Tuning an antibody Fv against 3-dehydroquinate dehydratase

The most distinctive residue of this site on 3-dehydroquinate dehydratase is the methionine at the very start of the chain. It lies within the antibody's footprint, in a patch of loops and helices that mixes charged side chains, leucines and accessible backbone.

The target sequence: MSDIAVFNGPNLASLGIREPAIYGNTSSVELESKLKQWCVQAGFGVVFGQYDSEGQLVAAVNKASLNCEALIINPGGLSHTSVAVLDAMRAFKGPVVEIHISQIHTREPYRHRMLTAGGAGVVVSGAGIYGYFSAIDIVRELLRR

The starting Fv: VH: QVQLQESGAEVMKPGASVKISCKATGYPLAEYNVEWMKQRPGGGLEYIGEIDPESGSTYYNEKFKGKATFTADTSSNTAYMQLSSLTSEDSAVYYCARGRPDRAYWGQGTTLTVSS VL: DIELTQSPATLSVTPGDSVSLSCRASQSVDFKLHWYQQKSHEPPRLLIKYADTLMSGIPSRFSGSGSGTDFTLSINSVETEDFGMYFCGQKHGNLITFGGGTKLEIK

The predicted pose of the binder on its target:
């Protein structure tokens, strides 16, 4: 009843190593630990997942629609290309928040088209890893409505 | 139609172990977590914990660590709870439930009586 | 662990009366408080989720209110099928806890 799914798409397992000027130095393991602590403070359980393929991410989103109250998703590069992820997000029963660590509109023009954003009620971009924490607060408000 | 069917009532002696089954019909067990609850006479409900049948991942209420052990067999669509080292304090009705999204499907309950 | 305290332990009423059942949490559960009905020899049935959201198929005479630590289940014009046990429940992290229950019985 009170679990939030927090899923990362491809190439986010190397947080803290990959392009630290863009993504910062926080590892995926550190992110998961901090999210669990934040969710405990807010009274939510969390289902955290890192998925390196489109198919894995789609399957995870579909399972979370059966088992979680809300979805927080960073689709990574799939945000700009994947109808399959978009369709899974649209089928999700509950609030969906899409996040990007970087401010997408300061990056390459081909990133400005966020195809999967059509499946989210809220998009948070450019807040670094705080985007995940602010998304927890957003989900809390969306679940009340 | 979704249904959870538990194994029948058990009468056990102190110190024994028992295994309660919860068979799912109408849906694949692997898709949903299975929760387990204890209800003593007088009506109080206690959460024992849960299992993800697909991964085998479990969570146990600290009160029941060492007492309860969960397993699942997705090929038979059945979840199990084993209770060990039984005492009279274990006498209760035990429920399995499909925990999410709304815990709408419960087993019929398994009555366990532990007496010497 | 979050403790839930229900009061009263027993309510004796005549069909047609309106009643309120109380659930108090030892610390804030925000809006994440749920209400269950249990009739004799049956498993619990979810009535209301998230303090005030009525489940599908539950009569509109049931309603819920509250947030934080103090919650109320109200039954407007009790019917004979409403007699039984009522529990509040909540999930904090991975742990679910329940109140001790309120028995609604015929006077």
């Amino acid at each position: 009843m009170s679990d939030i799914a927090v899923f990362n798409g491809p190439n986010l397992a190397s947080l803290g190593i990959r392009e630290p000027a863009i993504y910062g130095n926080t590892s995926s393991v550190e992110l998961e630990s901090k999210l669990k602590q934040w969710c405990v403070q807010a009274g939510f359980g969390v289902v955290f997942g890192q998925y390196d393929s489109e198919g894995q991410l789609v399957a995870a989103v579909n399972k979370a629609s059966l088992n979680c109250e809300a979805l927080i998703i960073n689709p990574g590069g799939l945000s700009h290309t994947s109808v399959a992820v978009l369709d899974a997000m649209r089928a999700f029963k509950g609030p969906v928040v899409e996040i990007h660590i970087s401010q997408i509109h300061t990056r390459e023009p081909y990133r400005h088209r966020m195809l999967t954003a059509g499946g989210a009620g809220v998009v948070v971009s450019g807040a670094g890893i705080y985007g995940y924490f602010s998304a927890i607060d957003i989900v809390r408000e969306l679940l009340r409505r | 139609q979704v249904q959870l069917q538990e194994s029948g009532a058990e009468v056990m002696k102190p110190g024994a172990s028992v295994k309660i089954s919860c068979k799912a019909t109408g849906y694949p067990l692997a898709e949903y977590n299975v929760e387990w609850m204890k209800q003593r006479p007088g009506g109080g409900l206690e959460y024992i914990g849960e299992i993800d049948p697909e991964s085998g991942s479990t969570y146990y209420n600290e009160k029941f660590k060492g007492k309860a052990t969960f397993t699942a067999d997705t090929s038979s669509n059945t979840a199990y709870m084993q209770l060990s080292s039984l005492t009279s304090e274990d006498s209760a009705v035990y429920y399995c439930a499909r925990g999410r999204p709304d815990r709408a499907y419960w087993g019929q309950g398994t009555t366990l009586t532990v007496s010497s | 662990d979050i403790e839930l305290t229900q009061s009263p332990a027993t309510l004796s009423v005549t069909p047609g009366d309106s009643v309120s059942l109380s659930c108090r949490a030892s610390q804030s559960v925000d809006f994440k408080l749920h209400w269950y009905q249990q009739k004799s020899h049956e498993p619990p049935r979810l009535l209301i989720k998230y303090a005030d959201t009525l489940m599908s198929g539950i009569p509109s005479r049931f309603s819920g209110s509250g947030s934080g630590t103090d919650f109320t289940l109200s039954i407007n014009s009790v019917e004979t099928e409403d007699f039984g046990m009522y529990f509040c429940g909540q999930k904090h992290g991975n742990l679910i806890t329940f109140g001790g229950g309120t028995k609604l019985e015929i006077k």

All structures and binding outcomes here are computed predictions rather than measurements. Numbering is sequential along each chain, not by an antibody scheme.

In the starting model, light-chain Phe31 rests against target Arg140, Leu143 and Arg144, and light-chain Asp30 pairs with that same Arg140. Heavy-chain Asp52 and Glu54 form salt bridges with target Lys63, while heavy-chain Arg100 and light-chain Lys91 do so with target Asp3. Each round makes one mutation in the template, meaning the best design so far.

1. Swapped into the template, light-chain p.Phe31Leu is predicted to impair binding severely. The original phenylalanine, in CDR-L1, lies against target Arg140, Leu143 and Arg144 on a helix, whereas the leucine variant cannot be placed reliably on the target. Leucine is still hydrophobic, but it is smaller and has no flat face to lay against arginine side chains, so greasiness alone is apparently not enough. The template keeps Phe31.

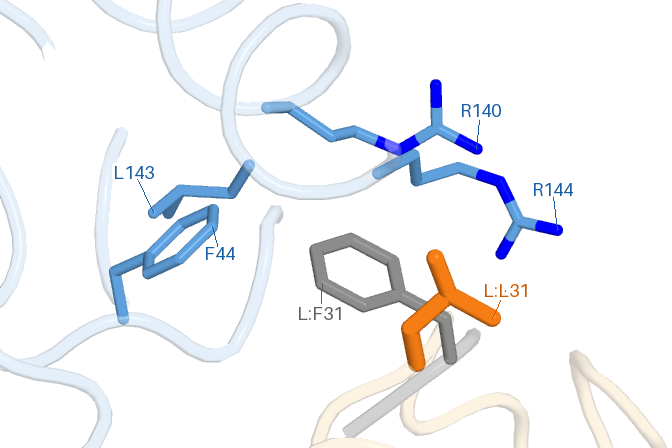
Light-chain p.Phe31Leu laid onto the template's pose, with the old side chain in gray, the new one in orange, and target Phe44, Arg140, Leu143 and Arg144 in blue. Throughout, dashed lines are the polar contacts of just the one model drawn; some don't hold up in repeat predictions, and the text doesn't count them.

2. If the binder is given heavy-chain p.Asn33Asp, it is expected to bind the target worse. This CDR-H1 asparagine only grazes target Asn67, yet with aspartate the complex has no dependable arrangement. So faint a contact does not explain the result, although the similar shapes of the two side chains suggest that the new negative charge is to blame. The mutation is dropped.

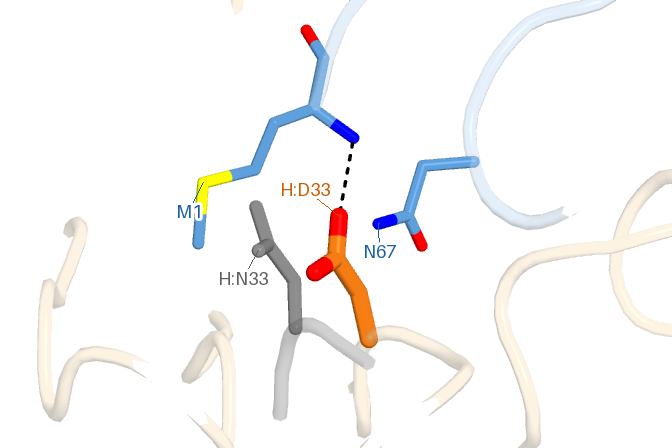
Heavy-chain p.Asn33Asp beside target Met1 and Asn67.

3. The predicted interface with light-chain p.Phe31Trp is far worse than the template's. The phenylalanine's packing against target Arg140, Leu143 and Arg144 gives way to a complex of uncertain geometry. Tryptophan keeps an aromatic face, so a reasonable inference is that its larger double ring does not fit against this helix. Phe31 stays.

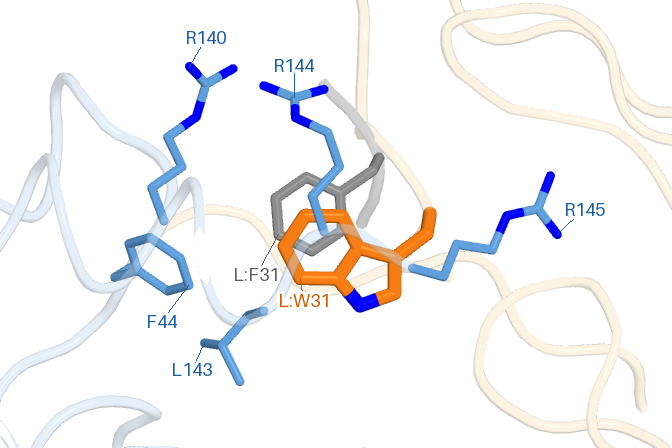
Light-chain p.Phe31Trp with target Phe44, Arg140, Leu143, Arg144 and Arg145.

4. With light-chain p.Phe31Tyr, the modelled complex seems much more loosely bound. Tyrosine adds only a hydroxyl to the ring that meets target Arg140, Leu143 and Arg144, but no convincing binding mode emerges. The hydroxyl may lack room or a hydrogen-bond partner. Taken with leucine and tryptophan, this suggests a spot closely matched to phenylalanine, which the template retains.

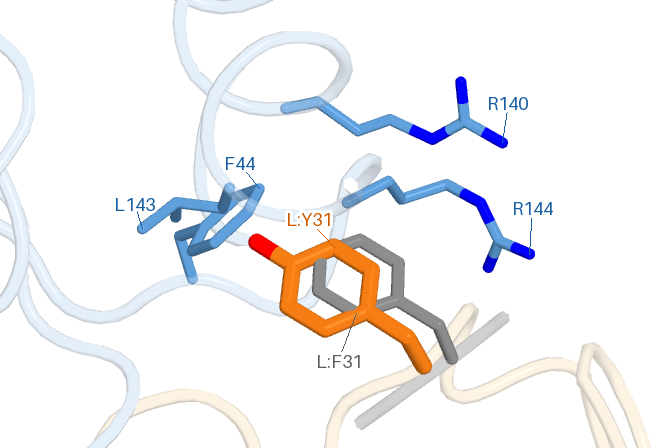
Light-chain p.Phe31Tyr overlaid on the template's pose, among target Phe44, Arg140, Leu143 and Arg144.

5. Light-chain p.Asp30Asn is a large setback for predicted binding. The CDR-L1 aspartate makes a salt bridge with target Arg140, and the asparagine variant has no well-defined position on the target. An amide preserves the size and some hydrogen bonding but removes the charge, which points to the ion pair as important. The template is unchanged.

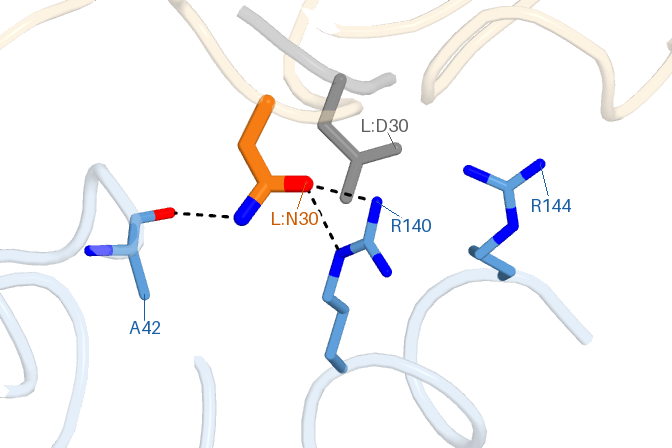
Light-chain p.Asp30Asn near target Ala42, Arg140 and Arg144.

6. For the heavy-chain p.Arg100Asn variant, computed binding deteriorates. The arginine reaches from CDR-H3 to form a salt bridge with target Asp3 and to lean on target Asn67. With asparagine, the placement is too uncertain to read contacts from. One interpretation is that, in this template, the short neutral side chain gives up those interactions without gaining anything in return. The mutation is not kept.

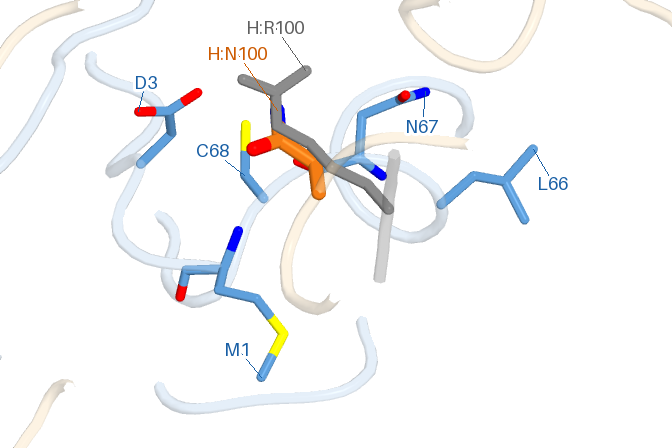
Heavy-chain p.Arg100Asn laid onto the template's pose, with target Met1, Asp3, Leu66, Asn67 and Cys68.

7. Put into the template, light-chain p.Asp30Glu is expected to weaken binding greatly. Glutamate could in principle preserve the salt bridge to target Arg140, but the variant does not settle into a trustworthy complex. Its extra methylene may push the carboxylate out of position. Since asparagine also fares badly, both charge and reach seem to matter, and Asp30 stays.

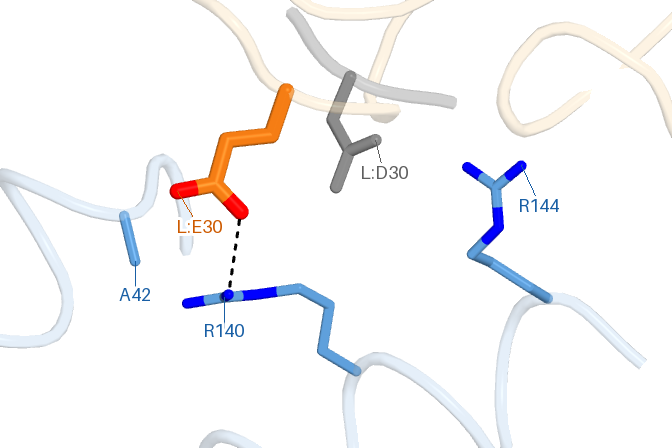
Light-chain p.Asp30Glu alongside target Ala42, Arg140 and Arg144.

8. Given light-chain p.Lys32Asp, the antibody is predicted to bind far worse. This CDR-L1 lysine donates a hydrogen bond to the backbone of target Ala42 and lies along target Gly43 and Phe44. The aspartate variant's placement is unresolved. Aspartate is short and cannot donate to a backbone carbonyl, so it plausibly fails at both of the lysine's jobs. The mutation is discarded.

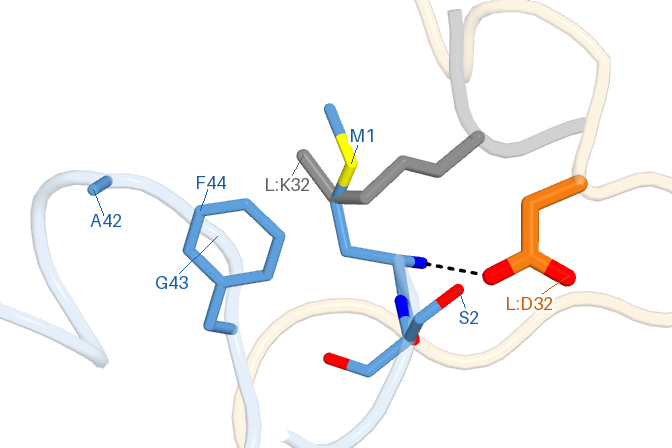
Light-chain p.Lys32Asp with target Met1, Ser2, Ala42, Gly43 and Phe44.

9. The modelled interface with light-chain p.Lys32Arg is better than the template's. Arginine keeps the hydrogen bond to the backbone of target Ala42 and the packing against target Gly43 and Phe44. Nearby, light-chain Gly93 in CDR-L3 gains a backbone-to-backbone hydrogen bond with target Gly43. A long, positive donor seems to suit this position, and arginine may let the neighbouring loop seat more closely. This variant becomes the template.

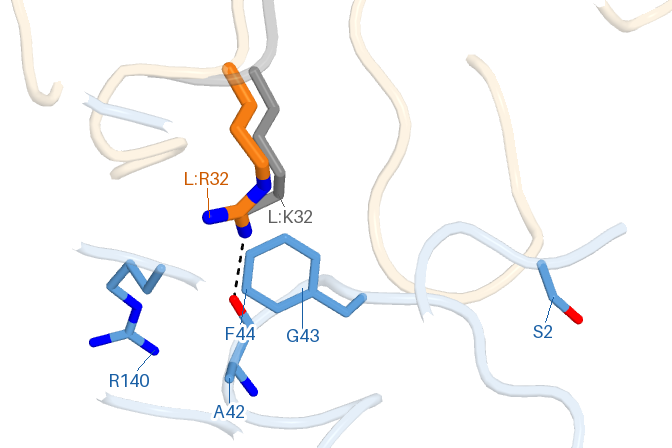
Light-chain p.Lys32Arg with target Ser2, Ala42, Gly43, Phe44 and Arg140.

10. With heavy-chain p.Asn33Tyr, the predicted complex seems more tightly bound. In the current template, the asparagine hydrogen-bonds through its backbone to target Asn67. Tyrosine keeps that bond and adds packing against target Met1 and Asn67, while light-chain Lys49, a framework residue, gains a salt bridge with target Glu69. The ring probably fills space that neither asparagine nor aspartate can. The mutation is carried forward alongside light-chain Arg32.

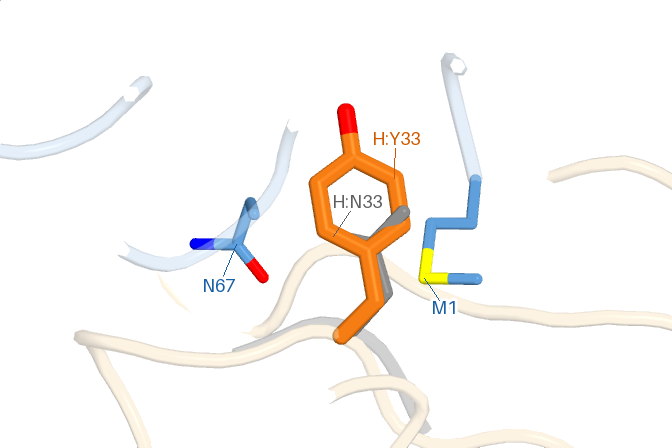
Heavy-chain p.Asn33Tyr next to target Met1 and Asn67.

11. Heavy-chain p.Asp52Leu means a steep predicted loss of binding. The CDR-H2 aspartate forms a salt bridge with target Lys63, and the leucine variant finds no reliable fit. Leucine is branched like aspartate but offers a lysine's charged tip nothing, so the likely cost is the lost ion pair, which heavy-chain Glu54 apparently cannot cover alone. The template keeps Asp52.

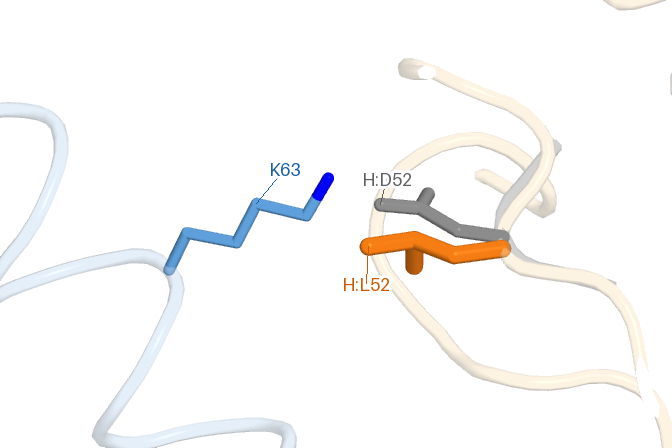
Heavy-chain p.Asp52Leu superimposed on the template's pose, with target Lys63.

12. For the heavy-chain p.Arg100Asp variant, binding is predicted to improve. By now the arginine forms salt bridges with target Asp3 and Glu69 and touches target Met1, Leu66 and Asn67, whereas aspartate merely brushes Leu66. Next door, heavy-chain Pro101 gains packing against target Asn67, Cys68 and Glu69. There are losses too: heavy-chain Tyr33 stops packing against target Asn67, and light-chain Arg32 gives up its bond to the backbone of target Ala42. The contacts do not fully explain the gain, but removing the bulky arginine may let CDR-H3 settle with its proline on the target. Shortness cannot be the whole story, given asparagine in round 6, so the negative charge or the mutations adopted since may matter. Asp100 joins the template.

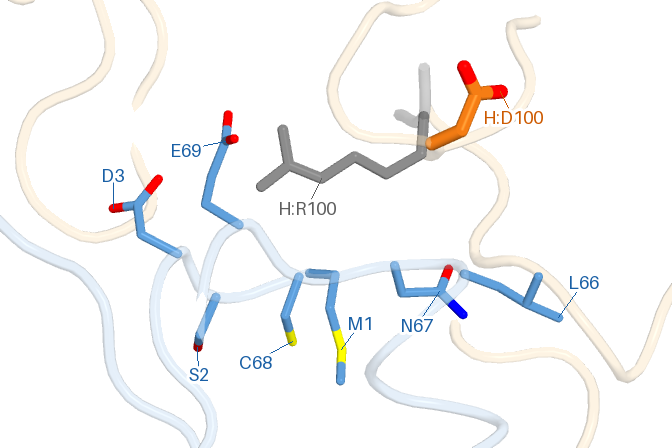
Heavy-chain p.Arg100Asp with target Met1, Asp3, Leu66, Asn67, Cys68 and Glu69.

13. Introduced into the template, light-chain p.Tyr50Val is predicted to impair binding sharply. The CDR-L2 tyrosine hydrogen-bonds to target Glu69 and rests against target Leu143, while valine holds no lasting contact. Elsewhere, light-chain Lys49 loses its salt bridge with target Glu69, light-chain Phe31 comes off target Arg140, and heavy-chain Pro101 comes off target Cys68. Light-chain Lys91 gains packing against target Met1 and light-chain His92 a hydrogen bond to the backbone of target Val40, but these do not compensate. Valine lacks both the reach and the hydroxyl, and the interface appears to shift as a result. Tyr50 stays.

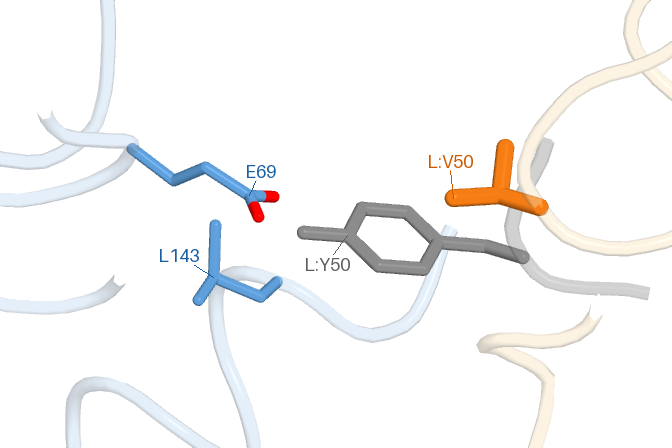
Light-chain p.Tyr50Val with target Glu69 and Leu143.

14. If the template receives heavy-chain p.Asp100Lys, it is predicted to bind worse. Aspartate only skims target Leu66, and lysine makes similarly glancing contact with target Met1, Ser65 and Leu66. Heavy-chain Tyr33 regains its packing against target Asn67, but heavy-chain Pro101 loses its own against target Asn67 and Cys68. This partly reverses round 12 and fits the idea that a long, positive side chain here keeps the proline from seating. The template keeps Asp100.

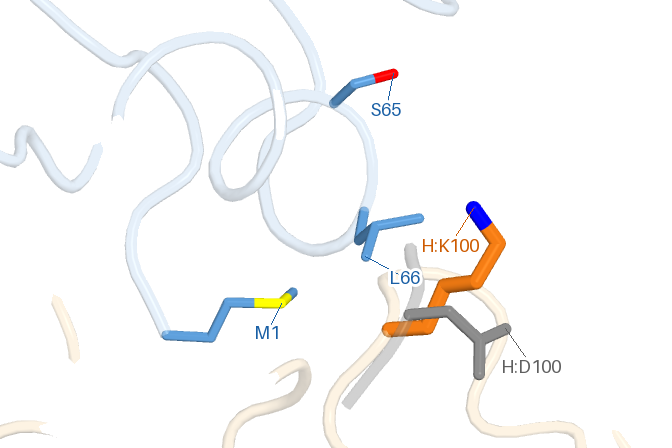
Heavy-chain p.Asp100Lys near target Met1, Ser65 and Leu66.

The best design overall is the one from round 12, carrying light-chain p.Lys32Arg with heavy-chain p.Asn33Tyr and p.Arg100Asp. It is predicted to bind far better than the starting Fv, and its interface is modelled with confidence.

The final Fv: VH: QVQLQESGAEVMKPGASVKISCKATGYPLAEYYVEWMKQRPGGGLEYIGEIDPESGSTYYNEKFKGKATFTADTSSNTAYMQLSSLTSEDSAVYYCARGDPDRAYWGQGTTLTVSS VL: DIELTQSPATLSVTPGDSVSLSCRASQSVDFRLHWYQQKSHEPPRLLIKYADTLMSGIPSRFSGSGSGTDFTLSINSVETEDFGMYFCGQKHGNLITFGGGTKLEIK

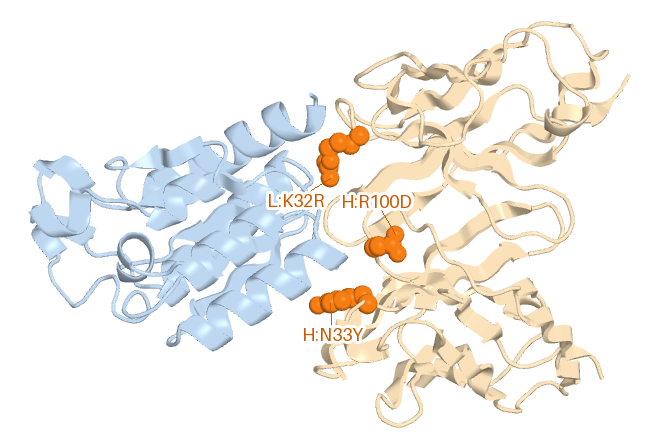
The whole final complex, with the target in pale blue, the binder in pale orange, and the side chains that differ from the start as orange spheres.

So what does this target want? On the light chain, the predictions favor Asp30 to pair with target Arg140, and Phe31 to cover the helix bearing target Arg140, Leu143 and Arg144. Light-chain position 32 does best with arginine, which in the final model pairs with target Asp3, bonds to the backbone of target Gly43 and lies against target Phe44. Light-chain Tyr50 supplies the ring and hydroxyl that span target Leu143 and Glu69. Light-chain Lys49 and Lys91 add salt bridges to target Glu69 and Asp3, respectively, though neither is tested by mutation.

On the heavy chain, the predictions favor an acid at position 52 facing target Lys63, a tyrosine at 33 against target Met1, and an aspartate at 100, whose benefit seems to come through the packing of neighbouring Pro101.

They argue against even conservative changes at light-chain 30 and 31, an acid at light-chain 32 or heavy-chain 33, and an aliphatic side chain at light-chain 50 or heavy-chain 52. With the other adopted mutations in place, they also disfavor a long basic residue at heavy-chain 100, even one that makes salt bridges of its own.